Designing a minibinder for a Nostoc winged helix-turn-helix protein

The target is a winged helix-turn-helix domain-containing protein from an unclassified Nostoc.

Target sequence: MSWSLLQQNRKEKALLLESEQKRLQLVLLELIEQNAGRITVLQLAKKAEISTQLAKQYLDEKAKELNANFEVNEEGNVLYHFS

Starting binder: DISIKELKKIPKILIERLQITQNILNKLKEESDDEEIEKIYDIAFDLNIIIAEEYAKLIKKKDEDSKEDLKILIKTKIINLFIFSFAIKKLLSQ

Every structure and binding outcome here is a computed prediction, and nothing has been measured.

We begin with the starting binder as our template and make the swaps Ile20Lys + Asp42Asn. Predicted binding is reduced. Position 20, in the binder's first helix, has no steady target contact either way. In the second helix, Asp42 rests against target Lys64, while Asn42 only grazes it. Removing a negative charge beside a lysine could matter, but so could burdening the first helix with a new charge.

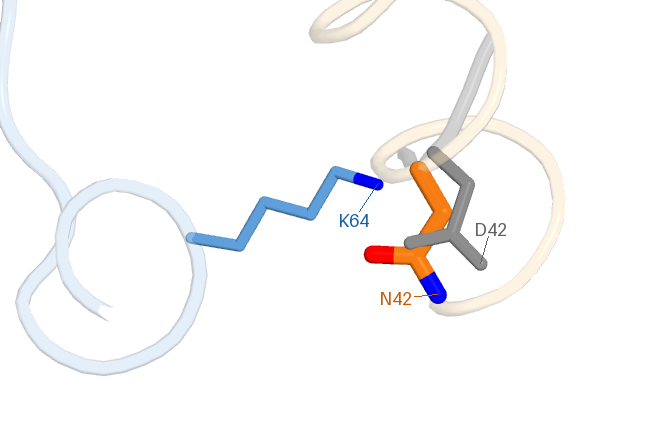
Asp42Asn beside target Lys64, with the old side chain gray, the new one orange and the target blue. Throughout, dashed lines are the polar contacts of just the one model drawn; some don't hold up in repeat predictions, and the text doesn't count them.

Next comes Asn26Gln + Ala56Phe, and predicted binding is much weaker. In the template, Asn26 touches target Asn67, and Ala56 sits against target Gly76. The variant has no reliable binding pose. Alanine and glycine let backbones approach closely, so a large ring there may hold the proteins apart.

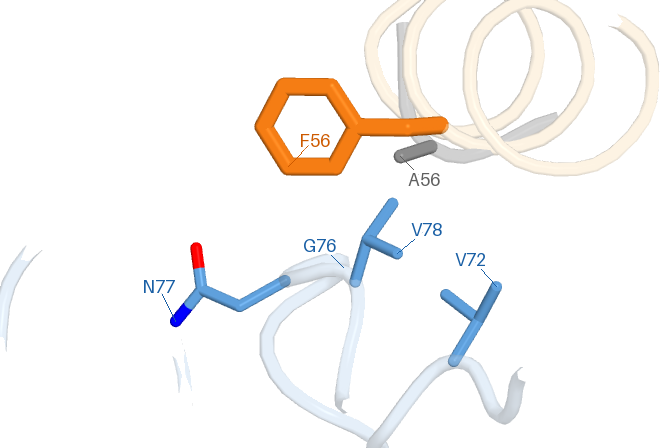
Ala56Phe with target Val72, Gly76, Asn77 and Val78.

Tyr41Phe + Ala56Asp is predicted to be very harmful. Binder Tyr41 hydrogen-bonds to target Asn67 and the backbone of target Lys64, using a hydroxyl that phenylalanine lacks. Aspartate, meanwhile, brings charge to the close fit with target Gly76. With no dependable pose, we cannot separate these effects.

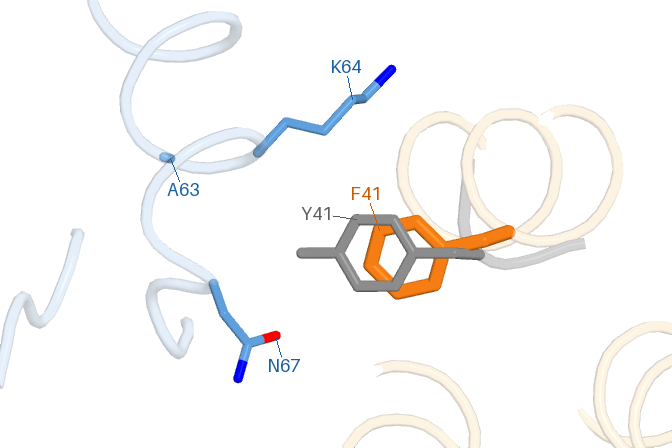
Tyr41Phe, laid onto the template's pose, with target Ala63, Lys64 and Asn67.

With Tyr55Trp + Ile59Ser, predicted binding is probably reduced. Tryptophan still covers target Val72, as the tyrosine does. Ile59 leans on target Gly76, but serine only brushes that area, and binder Ala56 loses its Gly76 contact too. This end of the helix seems to sit less snugly.

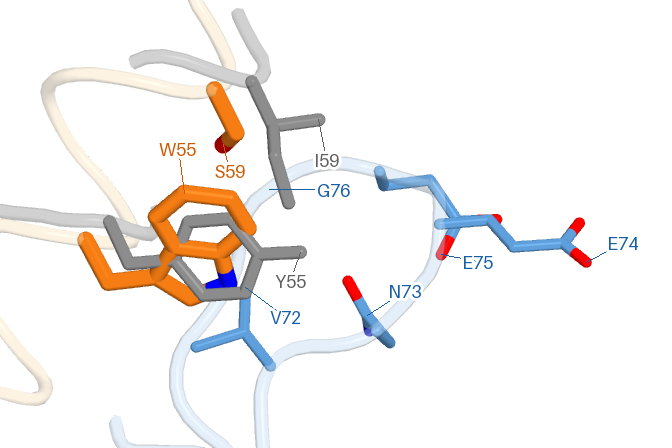
Tyr55Trp and Ile59Ser with target Val72 through Gly76.

For Ile59Val + Lys60Leu, predicted binding is weaker. Both original residues touch target Gly76. Valine keeps that contact and adds target Val72 and Glu74, while leucine hardly reaches target Glu75. A lysine may suit this acidic turn better. Notice that the wider contacts at position 59 do not add up to a better design.

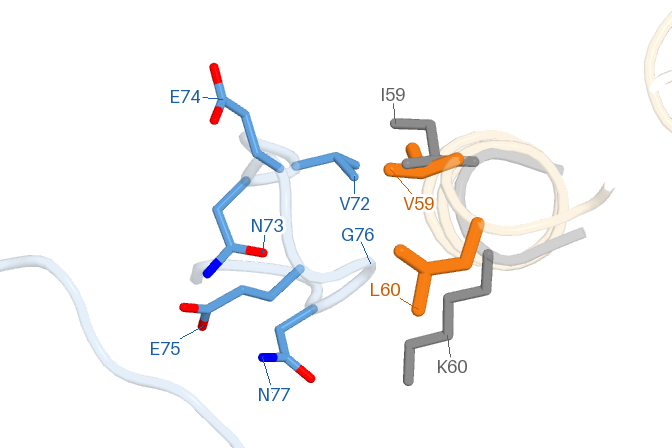
Ile59Val and Lys60Leu with target Val72 through Asn77.

Now take Gln19Asp + Asp46Phe. Predicted binding is sharply reduced. In the template, Gln19 hydrogen-bonds to target Asn69, and Asp46 forms a salt bridge with target Lys64. The variant cannot be placed with confidence. Phenylalanine offers the lysine no opposite charge, a plausible cost, though the new charge at position 19 may contribute.

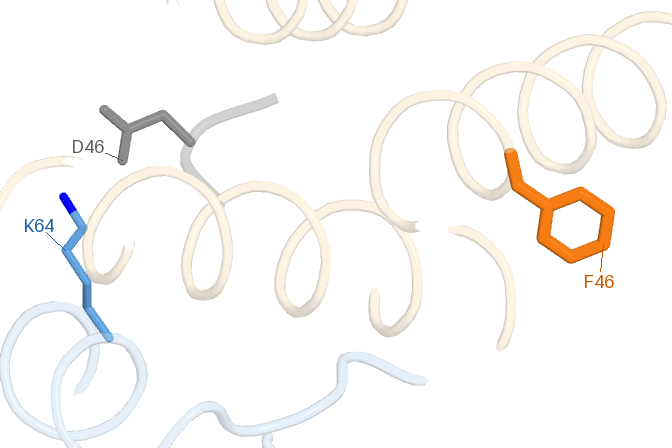
Asp46Phe, laid onto the template's pose, beside target Lys64.

Gln22Asn + Asp42Asn leaves predicted binding essentially unchanged, and we keep the template. The shorter Asn22 gives up hydrogen bonds to target Asn67 and the backbone of target Ala68. Asn42 stays against target Lys64, and binder Phe45 gains contact with target Asn67. Apparently neither those hydrogen bonds nor the charge at 42 is essential, which casts some suspicion on Ile20Lys in our first trial.

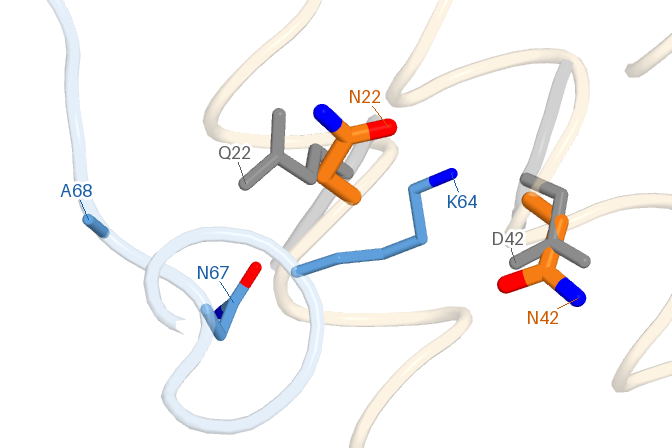
Gln22Asn and Asp42Asn with target Lys64, Asn67 and Ala68.

When we try Ala52Gly + Tyr55Arg, predicted binding is far weaker. Ala52 and Tyr55 normally meet target Val78 and Val72, on neighboring strands, but no convincing pose remains. Glycine removes a methyl group and tends to loosen helices, and arginine brings charge to a nonpolar patch. Either could be responsible.

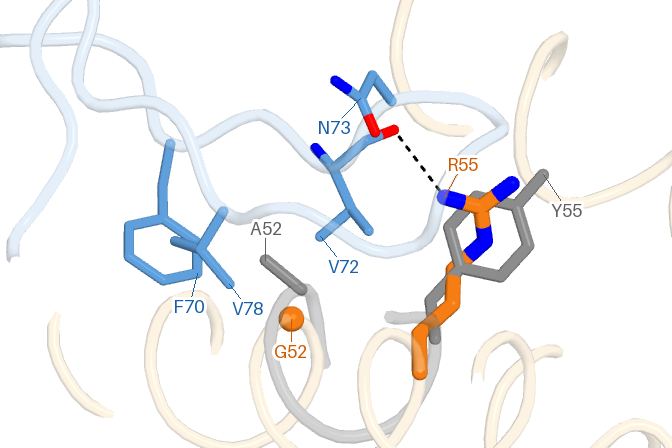
Ala52Gly and Tyr55Arg with target Phe70, Val72, Asn73 and Val78.

The pair Asn48Phe + Ile49Val is predicted to be harmful. Both positions touch target Phe70 before and after, while some hydrogen bonds shift elsewhere. The contacts give no clear cause, but offering the target's ring an aromatic partner is evidently no guarantee of a gain.

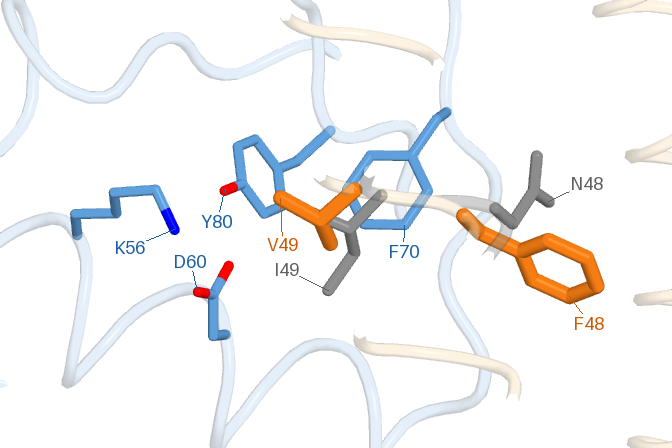
Asn48Phe and Ile49Val with target Lys56, Asp60, Phe70 and Tyr80.

Under Asn26Ile + Tyr55Val, predicted binding is reduced. Position 26 still meets target Asn67 and position 55 still meets target Val72, but binder Gln22 and Asn23 lose their hydrogen bonds to Asn67. Valine has less surface to offer than tyrosine, and both new residues are beta-branched, which helices tend to disfavor.

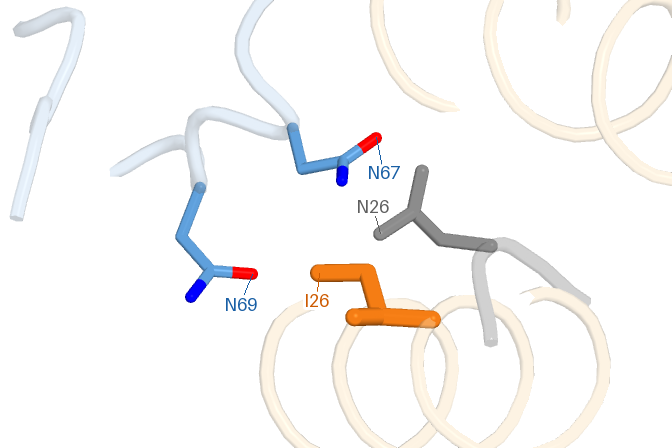
Asn26Ile with target Asn67 and Asn69.

Asp42Ala + Asp46Ser makes predicted binding much weaker. Both aspartates engage target Lys64. Afterward, alanine scarcely touches it, and serine has no steady contact. Since neutralizing position 42 was tolerated once, the lost salt bridge at 46 is the likelier cause.

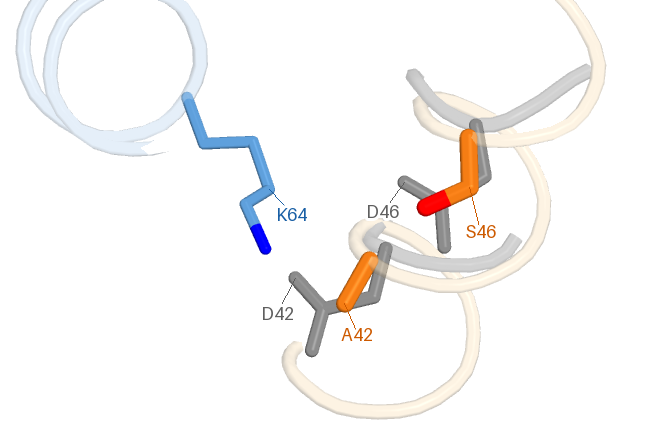
Asp42Ala and Asp46Ser beside target Lys64.

We turn to Asn48Asp + Tyr55Pro, where predicted binding is greatly reduced. The original residues lie against target Phe70 and Val72, and the variant finds no trustworthy pose. Aspartate would set a charge beside the aromatic ring, while proline interrupts a helix's backbone hydrogen bonding.

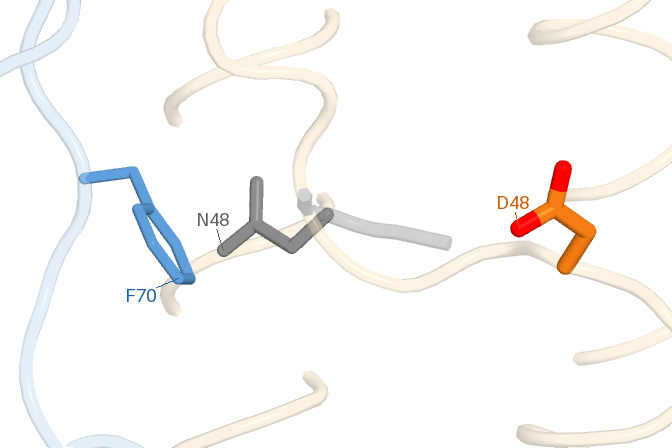
Asn48Asp, laid onto the template's pose, beside target Phe70.

Ile15Val + Ile49Val gives weaker predicted binding. Each swap trims one carbon. Binder Ile15 skims target Phe70 and Val72, whereas valine skims only Val72. Position 49 keeps its contact with Phe70. Both trials containing Val49 fare worse, suggesting that isoleucine fills this space better, though neither tests it alone.

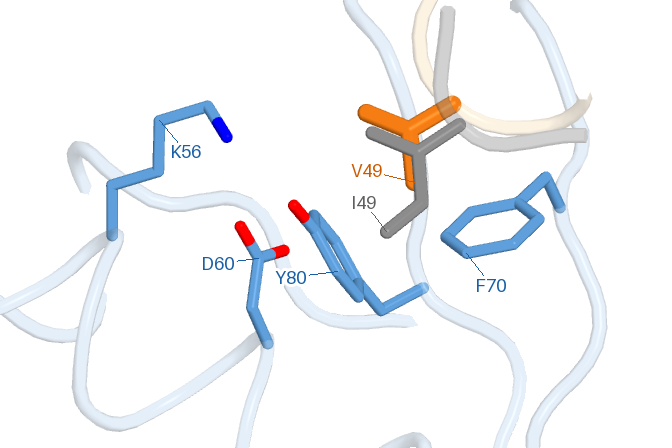
Ile49Val with target Lys56, Asp60, Phe70 and Tyr80.

The swaps Tyr41Glu + Asp42His are predicted to be strongly harmful. Glutamate keeps none of the tyrosine's contacts with target Lys64 and Asn67, while histidine still lies against Lys64. Losing the ring with nothing to take its place may be the trouble, although either new side chain could be unwelcome in itself.

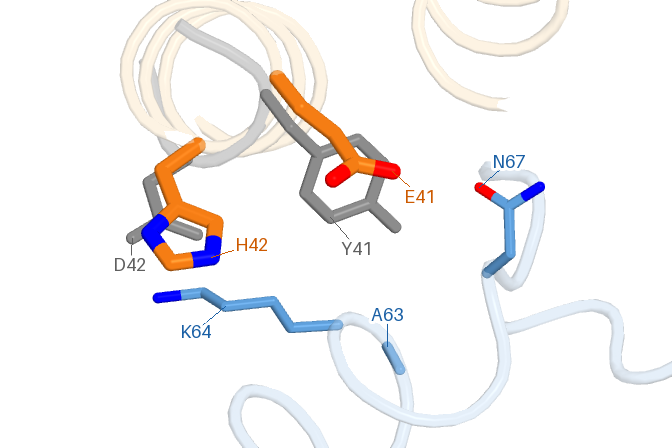
Tyr41Glu and Asp42His with target Ala63, Lys64 and Asn67.

With Gln19Asn + Asp33Gly, predicted binding is improved, and this becomes the template. Asn19 stays against target Asn69, but its hydrogen bond moves from that residue to the backbone of target Phe70. Binder Asn23 gains a bond to target Asn69. The shorter amide seems well placed for the strand's edge. Position 33 is in a binder loop, with no steady target contact before or after, but glycine could help indirectly by easing the turn.

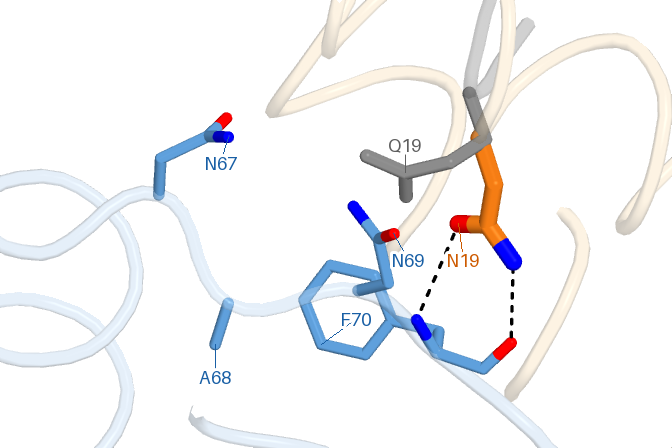
Gln19Asn with target Asn67, Ala68, Asn69 and Phe70.

On this template we try Asn26Phe + Tyr41Ser. Predicted binding is stronger, so we carry both swaps forward. Where Asn26 meets only target Asn67, the ring also reaches target Glu65. Serine makes no steady contact, giving up the tyrosine's hydrogen bonds, while binder Phe45 now touches target Asn67 and binder Gln22 touches target Phe70. So Tyr41 is replaceable after all. Perhaps the new ring takes over its coverage of this area, with the small serine leaving room.

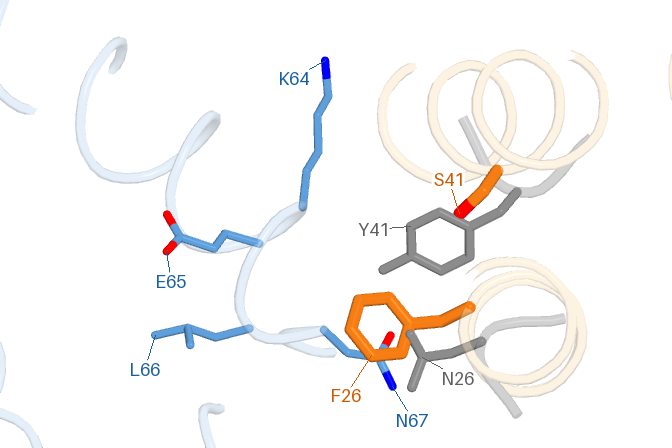
Asn26Phe and Tyr41Ser with target Lys64, Glu65, Leu66 and Asn67.

For Phe26Ser + Tyr55Met, predicted binding is far weaker. Serine loses target Glu65 and only grazes target Asn67, and methionine makes just a glancing contact with target Val72. Binder Ile15 also slips off target Phe70. Removing aromatic surface at both ends of the interface seems to loosen the whole fit.

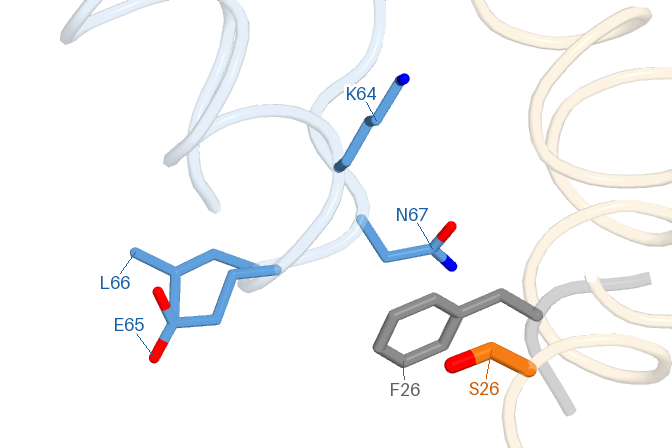
Phe26Ser with target Lys64, Glu65, Leu66 and Asn67.

Asn19Tyr + Asp46Ile reduces predicted binding severely. Tyrosine still touches target Asn69 but loses the hydrogen bond to the backbone of target Phe70, and binder Asn23 loses its bond to Asn69. Isoleucine has no steady contact in place of the salt bridge to target Lys64. Both losses plausibly matter.

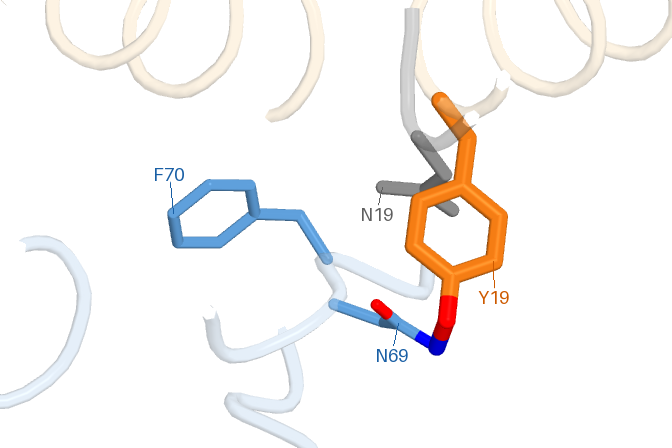
Asn19Tyr with target Asn69 and Phe70.

Our best design is therefore the template carrying Gln19Asn + Asp33Gly + Asn26Phe + Tyr41Ser. Its predicted binding is stronger than the starting binder's, and its interface is modelled with confidence.

Final binder: DISIKELKKIPKILIERLNITQNILFKLKEESGDEEIEKISDIAFDLNIIIAEEYAKLIKKKDEDSKEDLKILIKTKIINLFIFSFAIKKLLSQ

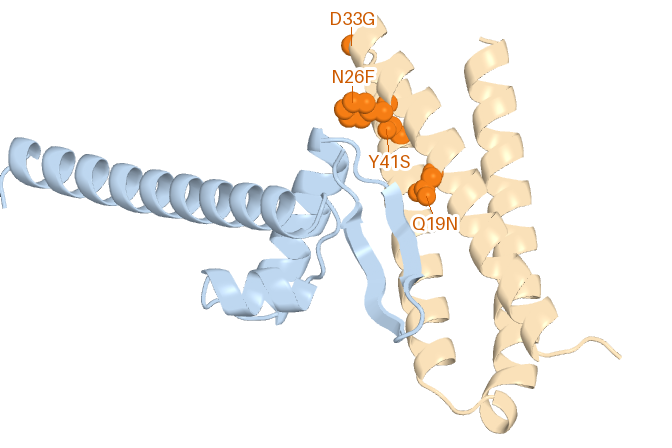
The final complex, with the target pale blue, the binder pale orange and side chains that differ from the start as orange spheres.

So what does this target want? Every swap came with a partner, so these preferences are inferences. Along the binder's first helix, the predictions favor asparagines at 19 and 23, bonding to the backbone of target Phe70 and to target Asn67 and Asn69. They also favor phenylalanine at 26, over target Glu65 and Asn67, paired with serine at 41.

In the middle, target Phe70 is surrounded by binder Ile15, Gln22, Phe45, Asn48 and Ile49, and the predictions favor keeping those isoleucines at full size. They favor aspartate at 46 for target Lys64, since every variant without it has much weaker predicted binding. Binder Glu53 forms a salt bridge with target Lys56, but was never varied.

Farther along, the predictions favor alanines at 52 and 56 against target Val78 and Gly76, tyrosine at 55 on target Val72, and Ile59 and Lys60 beside Gly76. They argue against bulk or charge at 56, glycine or proline within this helix, and new charges against the target's nonpolar patch.